A protein surface that mixes hydrophobic side chains, acidic groups and exposed backbone poses a problem of matching. A binder must cover the oily parts closely enough to exclude water, yet give a partner to any polar group it buries. The target here, carboxymuconolactone decarboxylase, presented such a surface of helices and loops to a nanobody. All structures and binding outcomes below were computed, and none was measured in an experiment.

Target sequence: MSDKSEKGLPKHYVSIRERFEEYGSAISDLGRTVRENGPIDEKNSQLIQLAASAAIRSEGAVHSHGKQALQNGASPDEVYQTLLLLTSTIGFPNVAAAISWIDDLFED

Starting nanobody: QLQLVESGGGLVQAGGSMRLSCAASGTIPRTEMGWHRQAPGKQRELVAKIVSKITNYDDSVKGRFTISRDNTKNTVYLQMNSLKVEDTAVYYCAAQPVSGGYETYWGQGTQVTVSS

Predicted structure:
Amino acid sequence: MSDKSEKGLPKHYVSIRERFEEYGSAISDLGRTVRENGPIDEKNSQLIQLAASAAIRSEGAVHSHGKQALQNGASPDEVYQTLLLLTSTIGFPNVAAAISWIDDLFED
Amino acid sequence: QLQLVESGGGLVQAGGSMRLSCAASGTIPRTEMGWHRQAPGKQRELVAKIVSKITNYDDSVKGRFTISRDNTKNTVYLQMNSLKVEDTAVYYCAAQPVSGGYETYWGQGTQVTVSS
Repeated sequence: MSDKSEKGLPKHYVSIRERFEEYGSAISDLGRTVRENGPIDEKNSQLIQLAASAAIRSEGAVHSHGKQALQNGASPDEVYQTLLLLTSTIGFPNVAAAISWIDDLFED
Repeated sequence: QLQLVESGGGLVQAGGSMRLSCAASGTIPRTEMGWHRQAPGKQRELVAKIVSKITNYDDSVKGRFTISRDNTKNTVYLQMNSLKVEDTAVYYCAAQPVSGGYETYWGQGTQVTVSS
């Protein structure tokens, strides 16, 4: 059983990259290229991915990107505000679901 | 009312180590806690913070400082290794509630002096 990746990617995503090596390598190269060739820092990159994850209702991705945003300096307030900002775009029910998933990160 | 009490500061030789402690009263696994420092003539700056085992460090202290939290004692620690003269400052404990809180609670500060 392998650990999560350093970037906090869900376990099944890591398994897919290992099973399909060329596909996995291409995805990794794309991600690096997009992150390294622009002015948006890692904190805000994770907050953007968090918003996208909420919009598609991916609980695992919301957990992963919320955690990574915190690891890269986002405050809890910034993580929650990222979700609240989506209300007029994806609607309150989708925002409420994502908030509930971010709450999971702070449960002991 | 959240109250923070720092301890552990003092004088240390460059290259040495020191551990700061901050005990919180009346709260809470649901706060972000951290350490800031203020050197003479400079603005207070973030050193390290922790929320729910997730940590973040200023680049100047990465690899040398470690923040940790003991929820059973409601205490956050800053382990400072390989200390440099540039680390000399008053170190302040800070806490902010995870949700609904805009207020940052500050401790009184503890002096850390690194001599060459």

Residues were numbered sequentially along each chain, without an antibody scheme. At the start, the binder's CDR2 loop lay against the target's K67, L70, Q71, G73, L105 and F106. CDR1 met target P76, and CDR3 met target P76, D77 and F106. Each trial made one or two swaps in the template, meaning the best binder so far.

Trial 1 combined N56→T in CDR2 with V98→W in CDR3. N56 had hydrogen-bonded to the backbone of target Q71 and touched target G73, while V98 had rested on the target's P76 and F106. The binder was now predicted to bind far less readily. It could not be placed reliably, so its contacts were unknown. Crowding by tryptophan or loss of the asparagine's hydrogen bond could have been responsible.

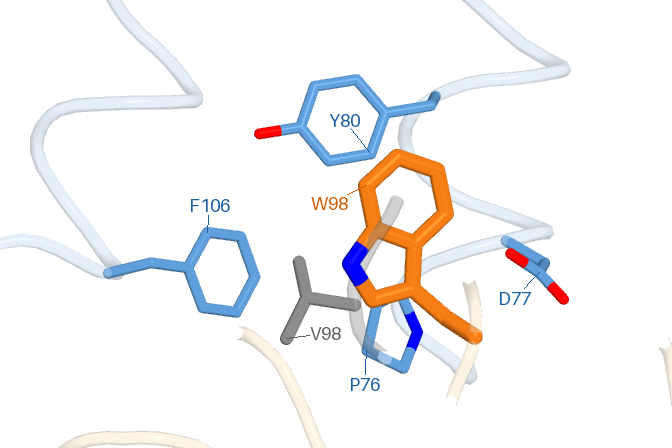
V98→W near target P76, D77, Y80 and F106, with the old side chain in gray, the new one in orange and target residues in blue. In every panel, a dashed line is a polar contact in that particular model; the text follows the consensus of the predictions, so the two can differ.

Trial 2 examined V98→Y alone, replacing the same valine against target P76 and F106. Predicted binding was diminished. No dependable pose emerged, but the result suggested that this hydrophobic spot suited a compact side chain better than a long ring with a polar tip.

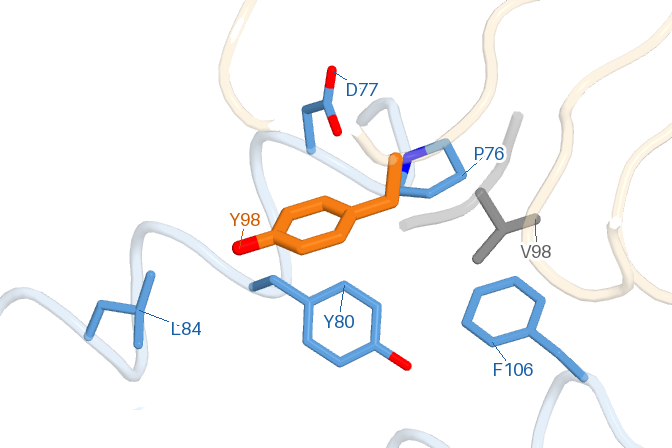
V98→Y near target P76, D77, Y80, L84 and F106.

Trial 3 paired K49→Y in CDR2 with Y102→M in CDR3. K49 had lain against target G73 and hydrogen-bonded to its backbone, whereas Y102 had only grazed target D77. The pair yielded a binder expected to grip far less firmly than the template, with no clear placement. Lysine's flexible chain delivers an amine to a backbone carbonyl in a way tyrosine cannot copy, which made that swap the likelier cause.

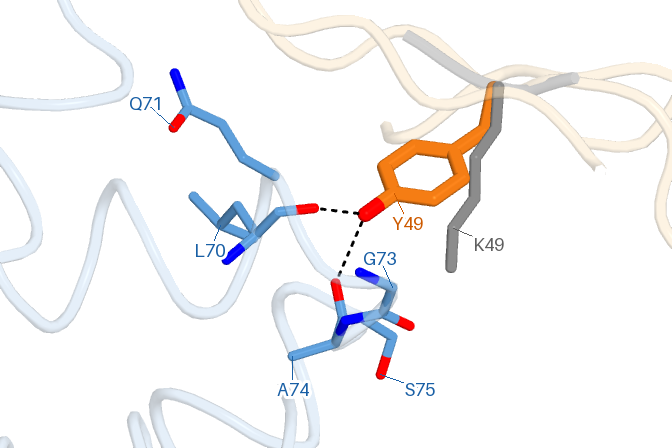
K49→Y beside target L70, Q71, G73, A74 and S75.

Trial 4 made V51→I in CDR2, where valine had nestled against the target's L70 and F106. For this variant, the computed strength of binding shrank. Its contacts were unresolved. Since isoleucine keeps valine's branching and adds only one carbon, the space was probably already full.

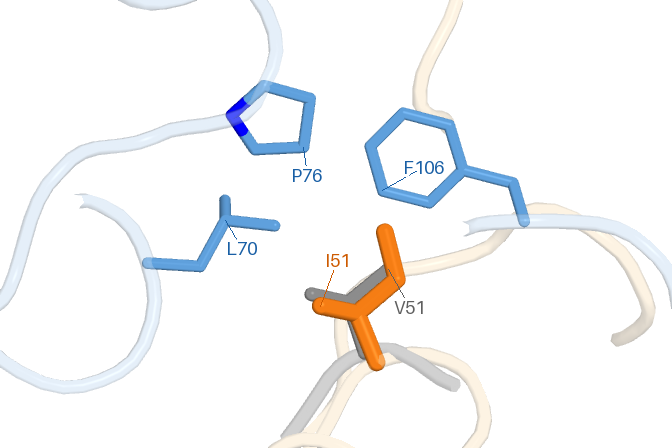
V51→I among target L70, P76 and F106.

Trial 5 introduced I54→L in CDR2, where isoleucine had lain across target K67, L70 and Q71. The modelled binder now bound far less readily and had no trustworthy pose. The two residues are isomers of similar hydrophobicity, so the position of the branch seemed to matter, either for fitting the helix or for shaping the loop.

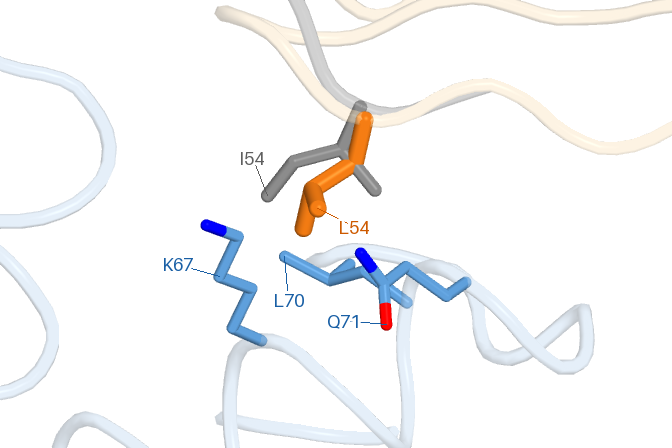
I54→L, overlaid on the template's pose, with target K67, L70 and Q71.

Trial 6 examined E32→V in CDR1, where glutamate had leaned on target P76. The swap diminished predicted binding and left the placement uncertain. Valine might seem a natural partner for proline, but glutamate has a hydrocarbon stem of its own, and the shorter residue may have lacked the reach.

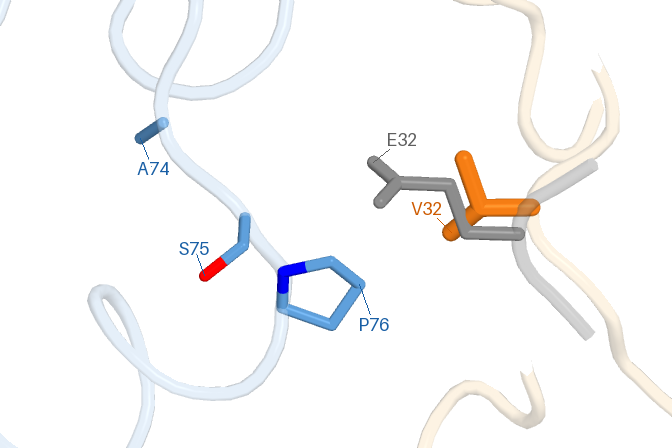
E32→V beside target A74, S75 and P76.

Trial 7 joined K49→H to V98→Y, replacing the lysine bonded to target G73 and the valine on target P76 and F106. This yielded a binder predicted to hold far less firmly, with no reliable contacts to inspect. The loss exceeded that from V98→Y alone, suggesting an added cost from histidine, which is shorter than lysine and mostly uncharged.

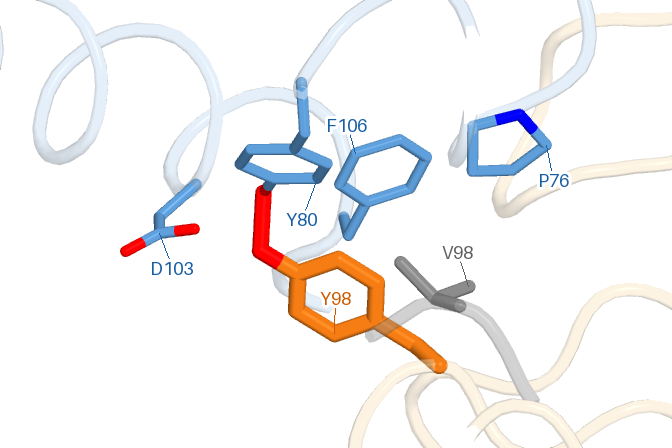
V98→Y near target P76, Y80, D103 and F106.

Trial 8 made I54→K at the isoleucine covering target K67, L70 and Q71. The expected strength of binding shrank sharply. Although no firm pose was obtained, lysine would plausibly have weakened the hydrophobic cover and brought a like charge near the target's K67.

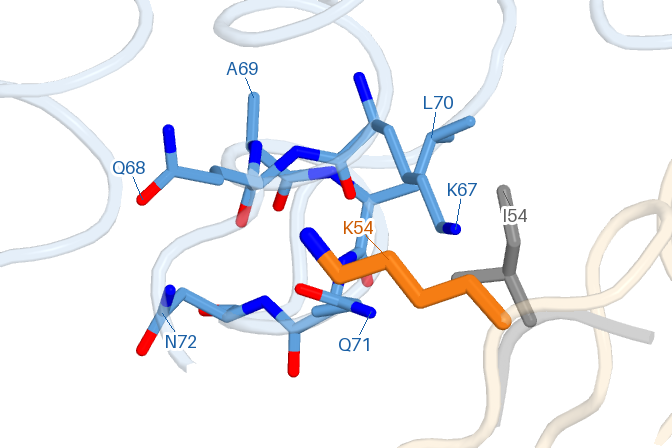
I54→K, overlaid on the template's pose, with target K67 through N72.

Trial 9 combined V51→I with N56→S. The valine had touched target L70 and F106, and the asparagine had bonded to the backbone of target Q71. The binder was now predicted to bind less readily, and its position was unclear. V51→I alone had fared similarly, so little could be inferred about serine.

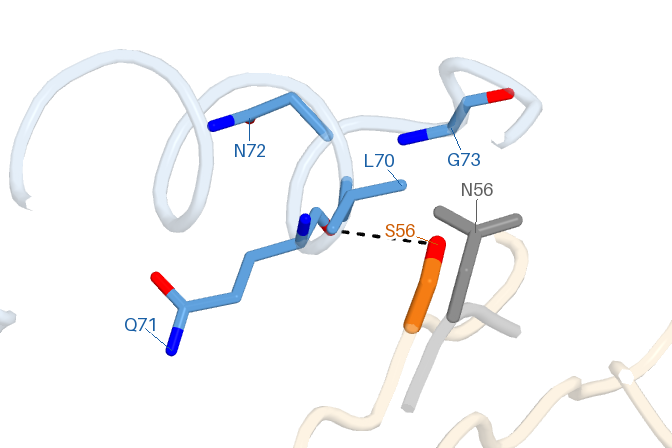
N56→S beside target L70, Q71, N72 and G73.

Trial 10 examined G101→Q with Y102→H, at CDR3 positions that had both merely brushed target D77. Predicted binding was essentially unaffected, and the template was retained. Q101 remained at the fringe, while H102 settled against target D77 and hydrogen-bonded to it. An exposed hydrogen bond must compete with water, which may explain why the new contact brought no evident gain.

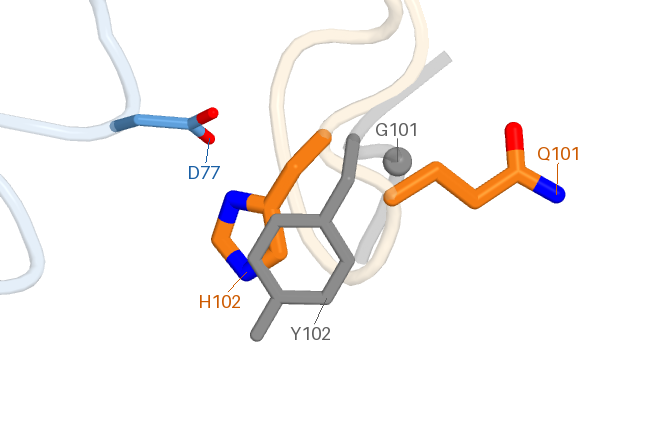
G101→Q and Y102→H with target D77.

Trial 11 paired P29→E in CDR1 with I54→R. The proline had made slight contact with target D108, and the isoleucine had covered target K67, L70 and Q71. The resulting binder was computed to grip far less firmly and could not be positioned with confidence. Either swap might have set like charges together, glutamate near target D108 or arginine near target K67.

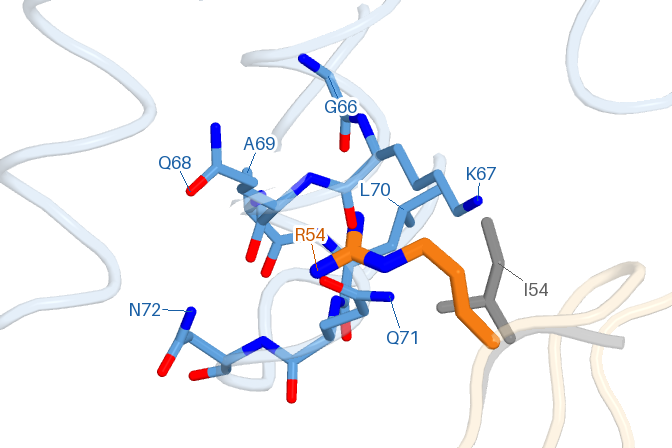
I54→R, overlaid on the template's pose, with target G66 through N72.

Trial 12 made N56→Y and, in CDR3, Q96→N. Both old residues had formed hydrogen bonds, N56 to the backbone of target Q71 and Q96 to target D77. For this variant, the predicted strength of binding grew, and it became the template. Y56 lay against the target's N72 and G73, while N96 made no lasting contact. A flat ring can sit closely on backbone that glycine leaves uncovered, and this may have outweighed the lost bonds, although neither swap was tested alone.

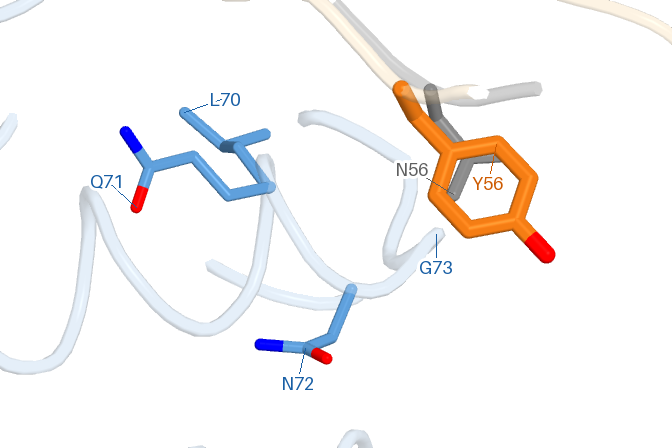
N56→Y beside target L70, Q71, N72 and G73.

Trial 13 introduced V51→W and Y102→W. In the new template, V51 had touched target L70, P76 and F106, and Y102 had rested on target D77. The binder was now expected to bind far less readily, and no credible pose was found. If position 51 had too little room for isoleucine, tryptophan would have crowded it further, though the second swap may have contributed.

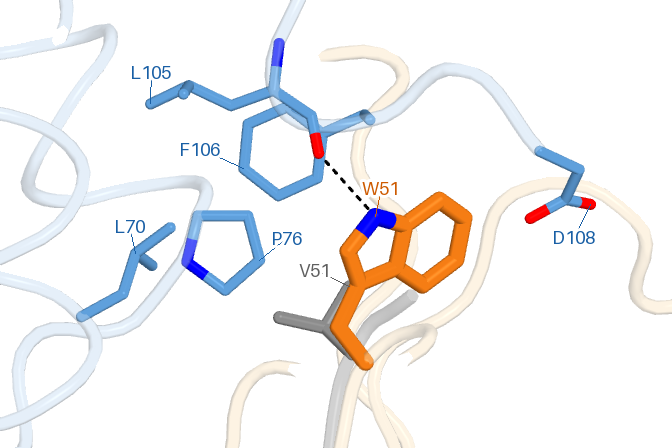
V51→W among target L70, P76, L105, F106 and D108.

Trial 14 examined E32→H with K49→Y. E32 had contacted target P76, and K49 had bonded to the backbone of target G73 and A74. Predicted binding was greatly diminished, leaving the new contacts undefined. Every variant lacking K49 had now fared much worse, consistent with a need for its amine, but each had also carried another swap.

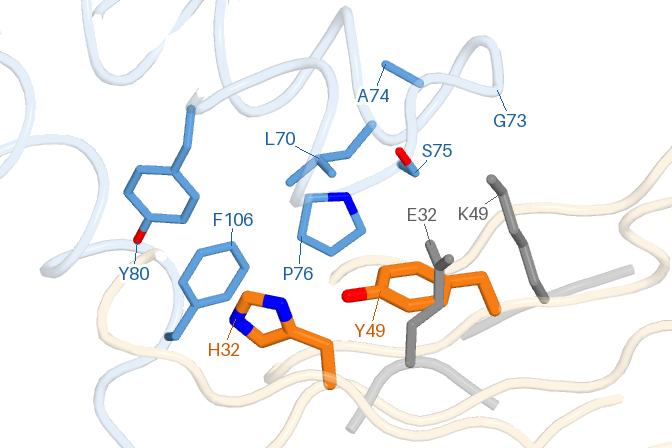
K49→Y and E32→H with target L70, G73, A74, S75, P76, Y80 and F106.

Trial 15 made Y56→R, replacing the ring that had lain on target N72 and G73. This yielded a binder modelled as gripping far less firmly than the template. Its pose was uncertain, but a flexible, strongly hydrated arginine was probably a poor substitute for a rigid ring against this neutral stretch.

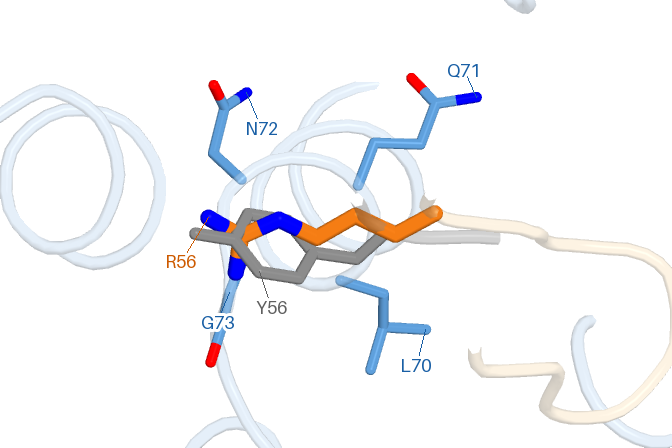
Y56→R beside target L70, Q71, N72 and G73.

Trial 16 combined E32→Y with Y56→F, changing the glutamate on target P76 and the tyrosine on target N72 and G73. The computed strength of binding shrank greatly. Without a dependable structure or the single swaps, added bulk at position 32 could not be separated from loss of the hydroxyl at position 56.

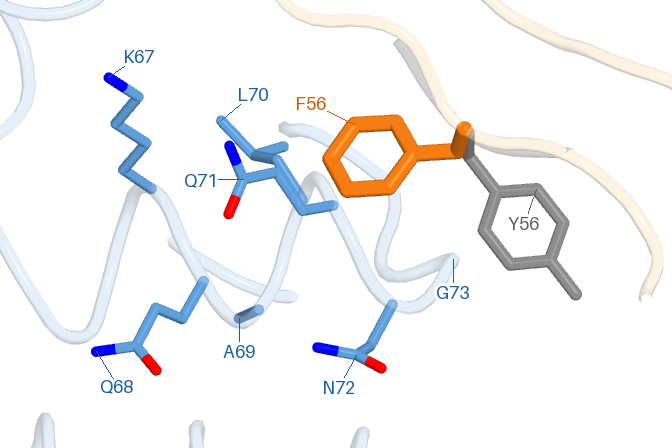
Y56→F, overlaid on the template's pose, with target K67 through G73.

Trial 17 introduced Y56→S, again at the contact with target N72 and G73. The binder was now predicted to bind less readily, with no settled placement. Serine presumably covered less surface than the ring. It cost less than arginine had, perhaps because it brought neither bulk nor charge.

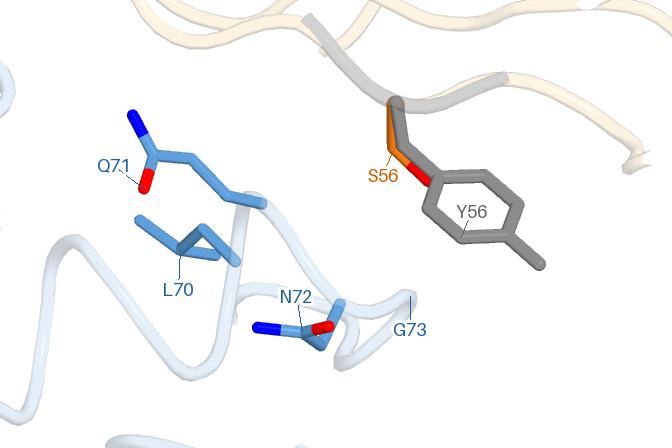
Y56→S beside target L70, Q71, N72 and G73.

Trial 18 examined P29→S, at a proline that had no persistent contact with the target in this template. Predicted binding was enhanced, and the swap was carried forward. S29 only skimmed target D108, too lightly to explain the gain. Removing proline frees the backbone and restores its amide hydrogen, so CDR1 may have taken a more suitable shape.

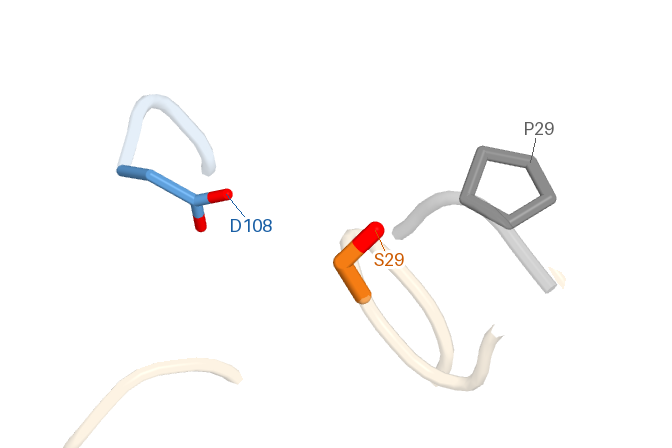
P29→S with target D108, the earlier binder overlaid on the variant's pose.

Trial 19 paired G100→F with Y102→S in CDR3. The glycine had scarcely reached target D77, while the tyrosine had pressed against it. The pair yielded a binder predicted to grip more firmly, which became the template. F100 spread over the target's D77, Y80, Q81 and L84, and S102 kept only a glancing contact with target D77. The backbones of binder R30 and G101 gained hydrogen bonds to target D108 and D77, respectively, while binder E32 lost a contact with target S75. The phenyl ring probably buried helical surface that glycine could not cover, and serine may have made room, but the gain belonged to the pair.

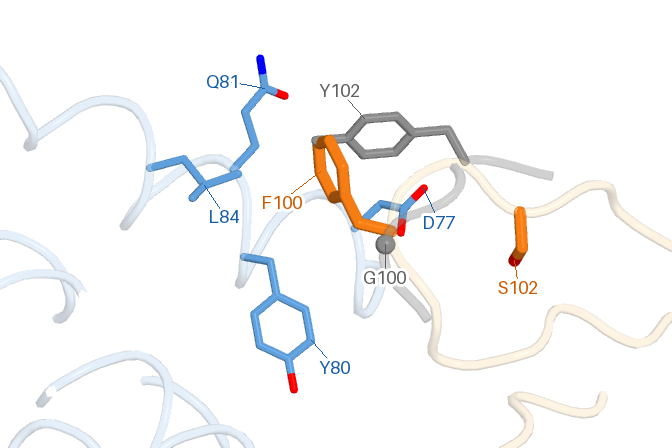
G100→F and Y102→S with target D77, Y80, Q81 and L84.

This variant was the best of the series, and its predicted binding ranked far above that of the start. It carried P29→S, N56→Y, Q96→N, G100→F and Y102→S.

Final nanobody: QLQLVESGGGLVQAGGSMRLSCAASGTISRTEMGWHRQAPGKQRELVAKIVSKITYYDDSVKGRFTISRDNTKNTVYLQMNSLKVEDTAVYYCAANPVSFGSETYWGQGTQVTVSS

Its interface was modelled with confidence. Binder S29 and the framework residue N71 now hydrogen-bonded to target D108, and binder R30 formed a salt bridge with target E107.

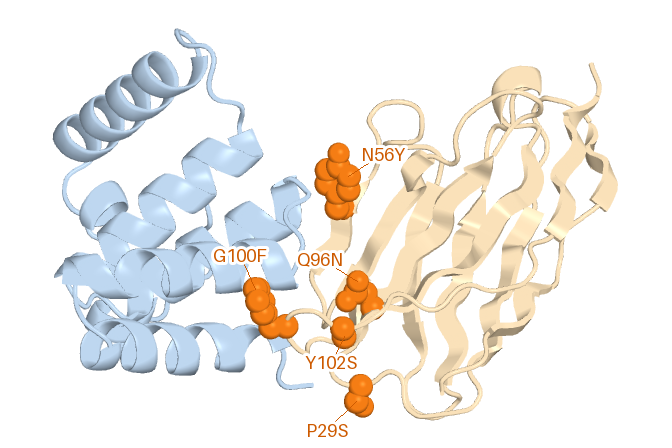
The whole final complex, with the target in pale blue, the binder in pale orange and side chains that differ from the start as orange spheres.

Taken together, the predictions favored a binder with compact, branched hydrophobic residues at its center: V51 and V98 around the target's L70, P76 and F106, and I54 across the target's K67, L70 and Q71. They favored keeping binder E32 against target P76 and, less certainly, binder K49 as a donor to the backbone of target G73. Aromatic rings appeared to suit the flanks, with Y56 on target N72 and G73 and F100 on the helix bearing target Y80 and L84, although each arrived with a partner swap. Toward the target's acidic E107 and D108, the favored design offered S29 and R30. Binder position 102 seemed comparatively tolerant. The changes to avoid were added bulk at binder positions 51 and 98, altered branching or positive charge at 54, valine at 32, and arginine or serine in place of the tyrosine at 56.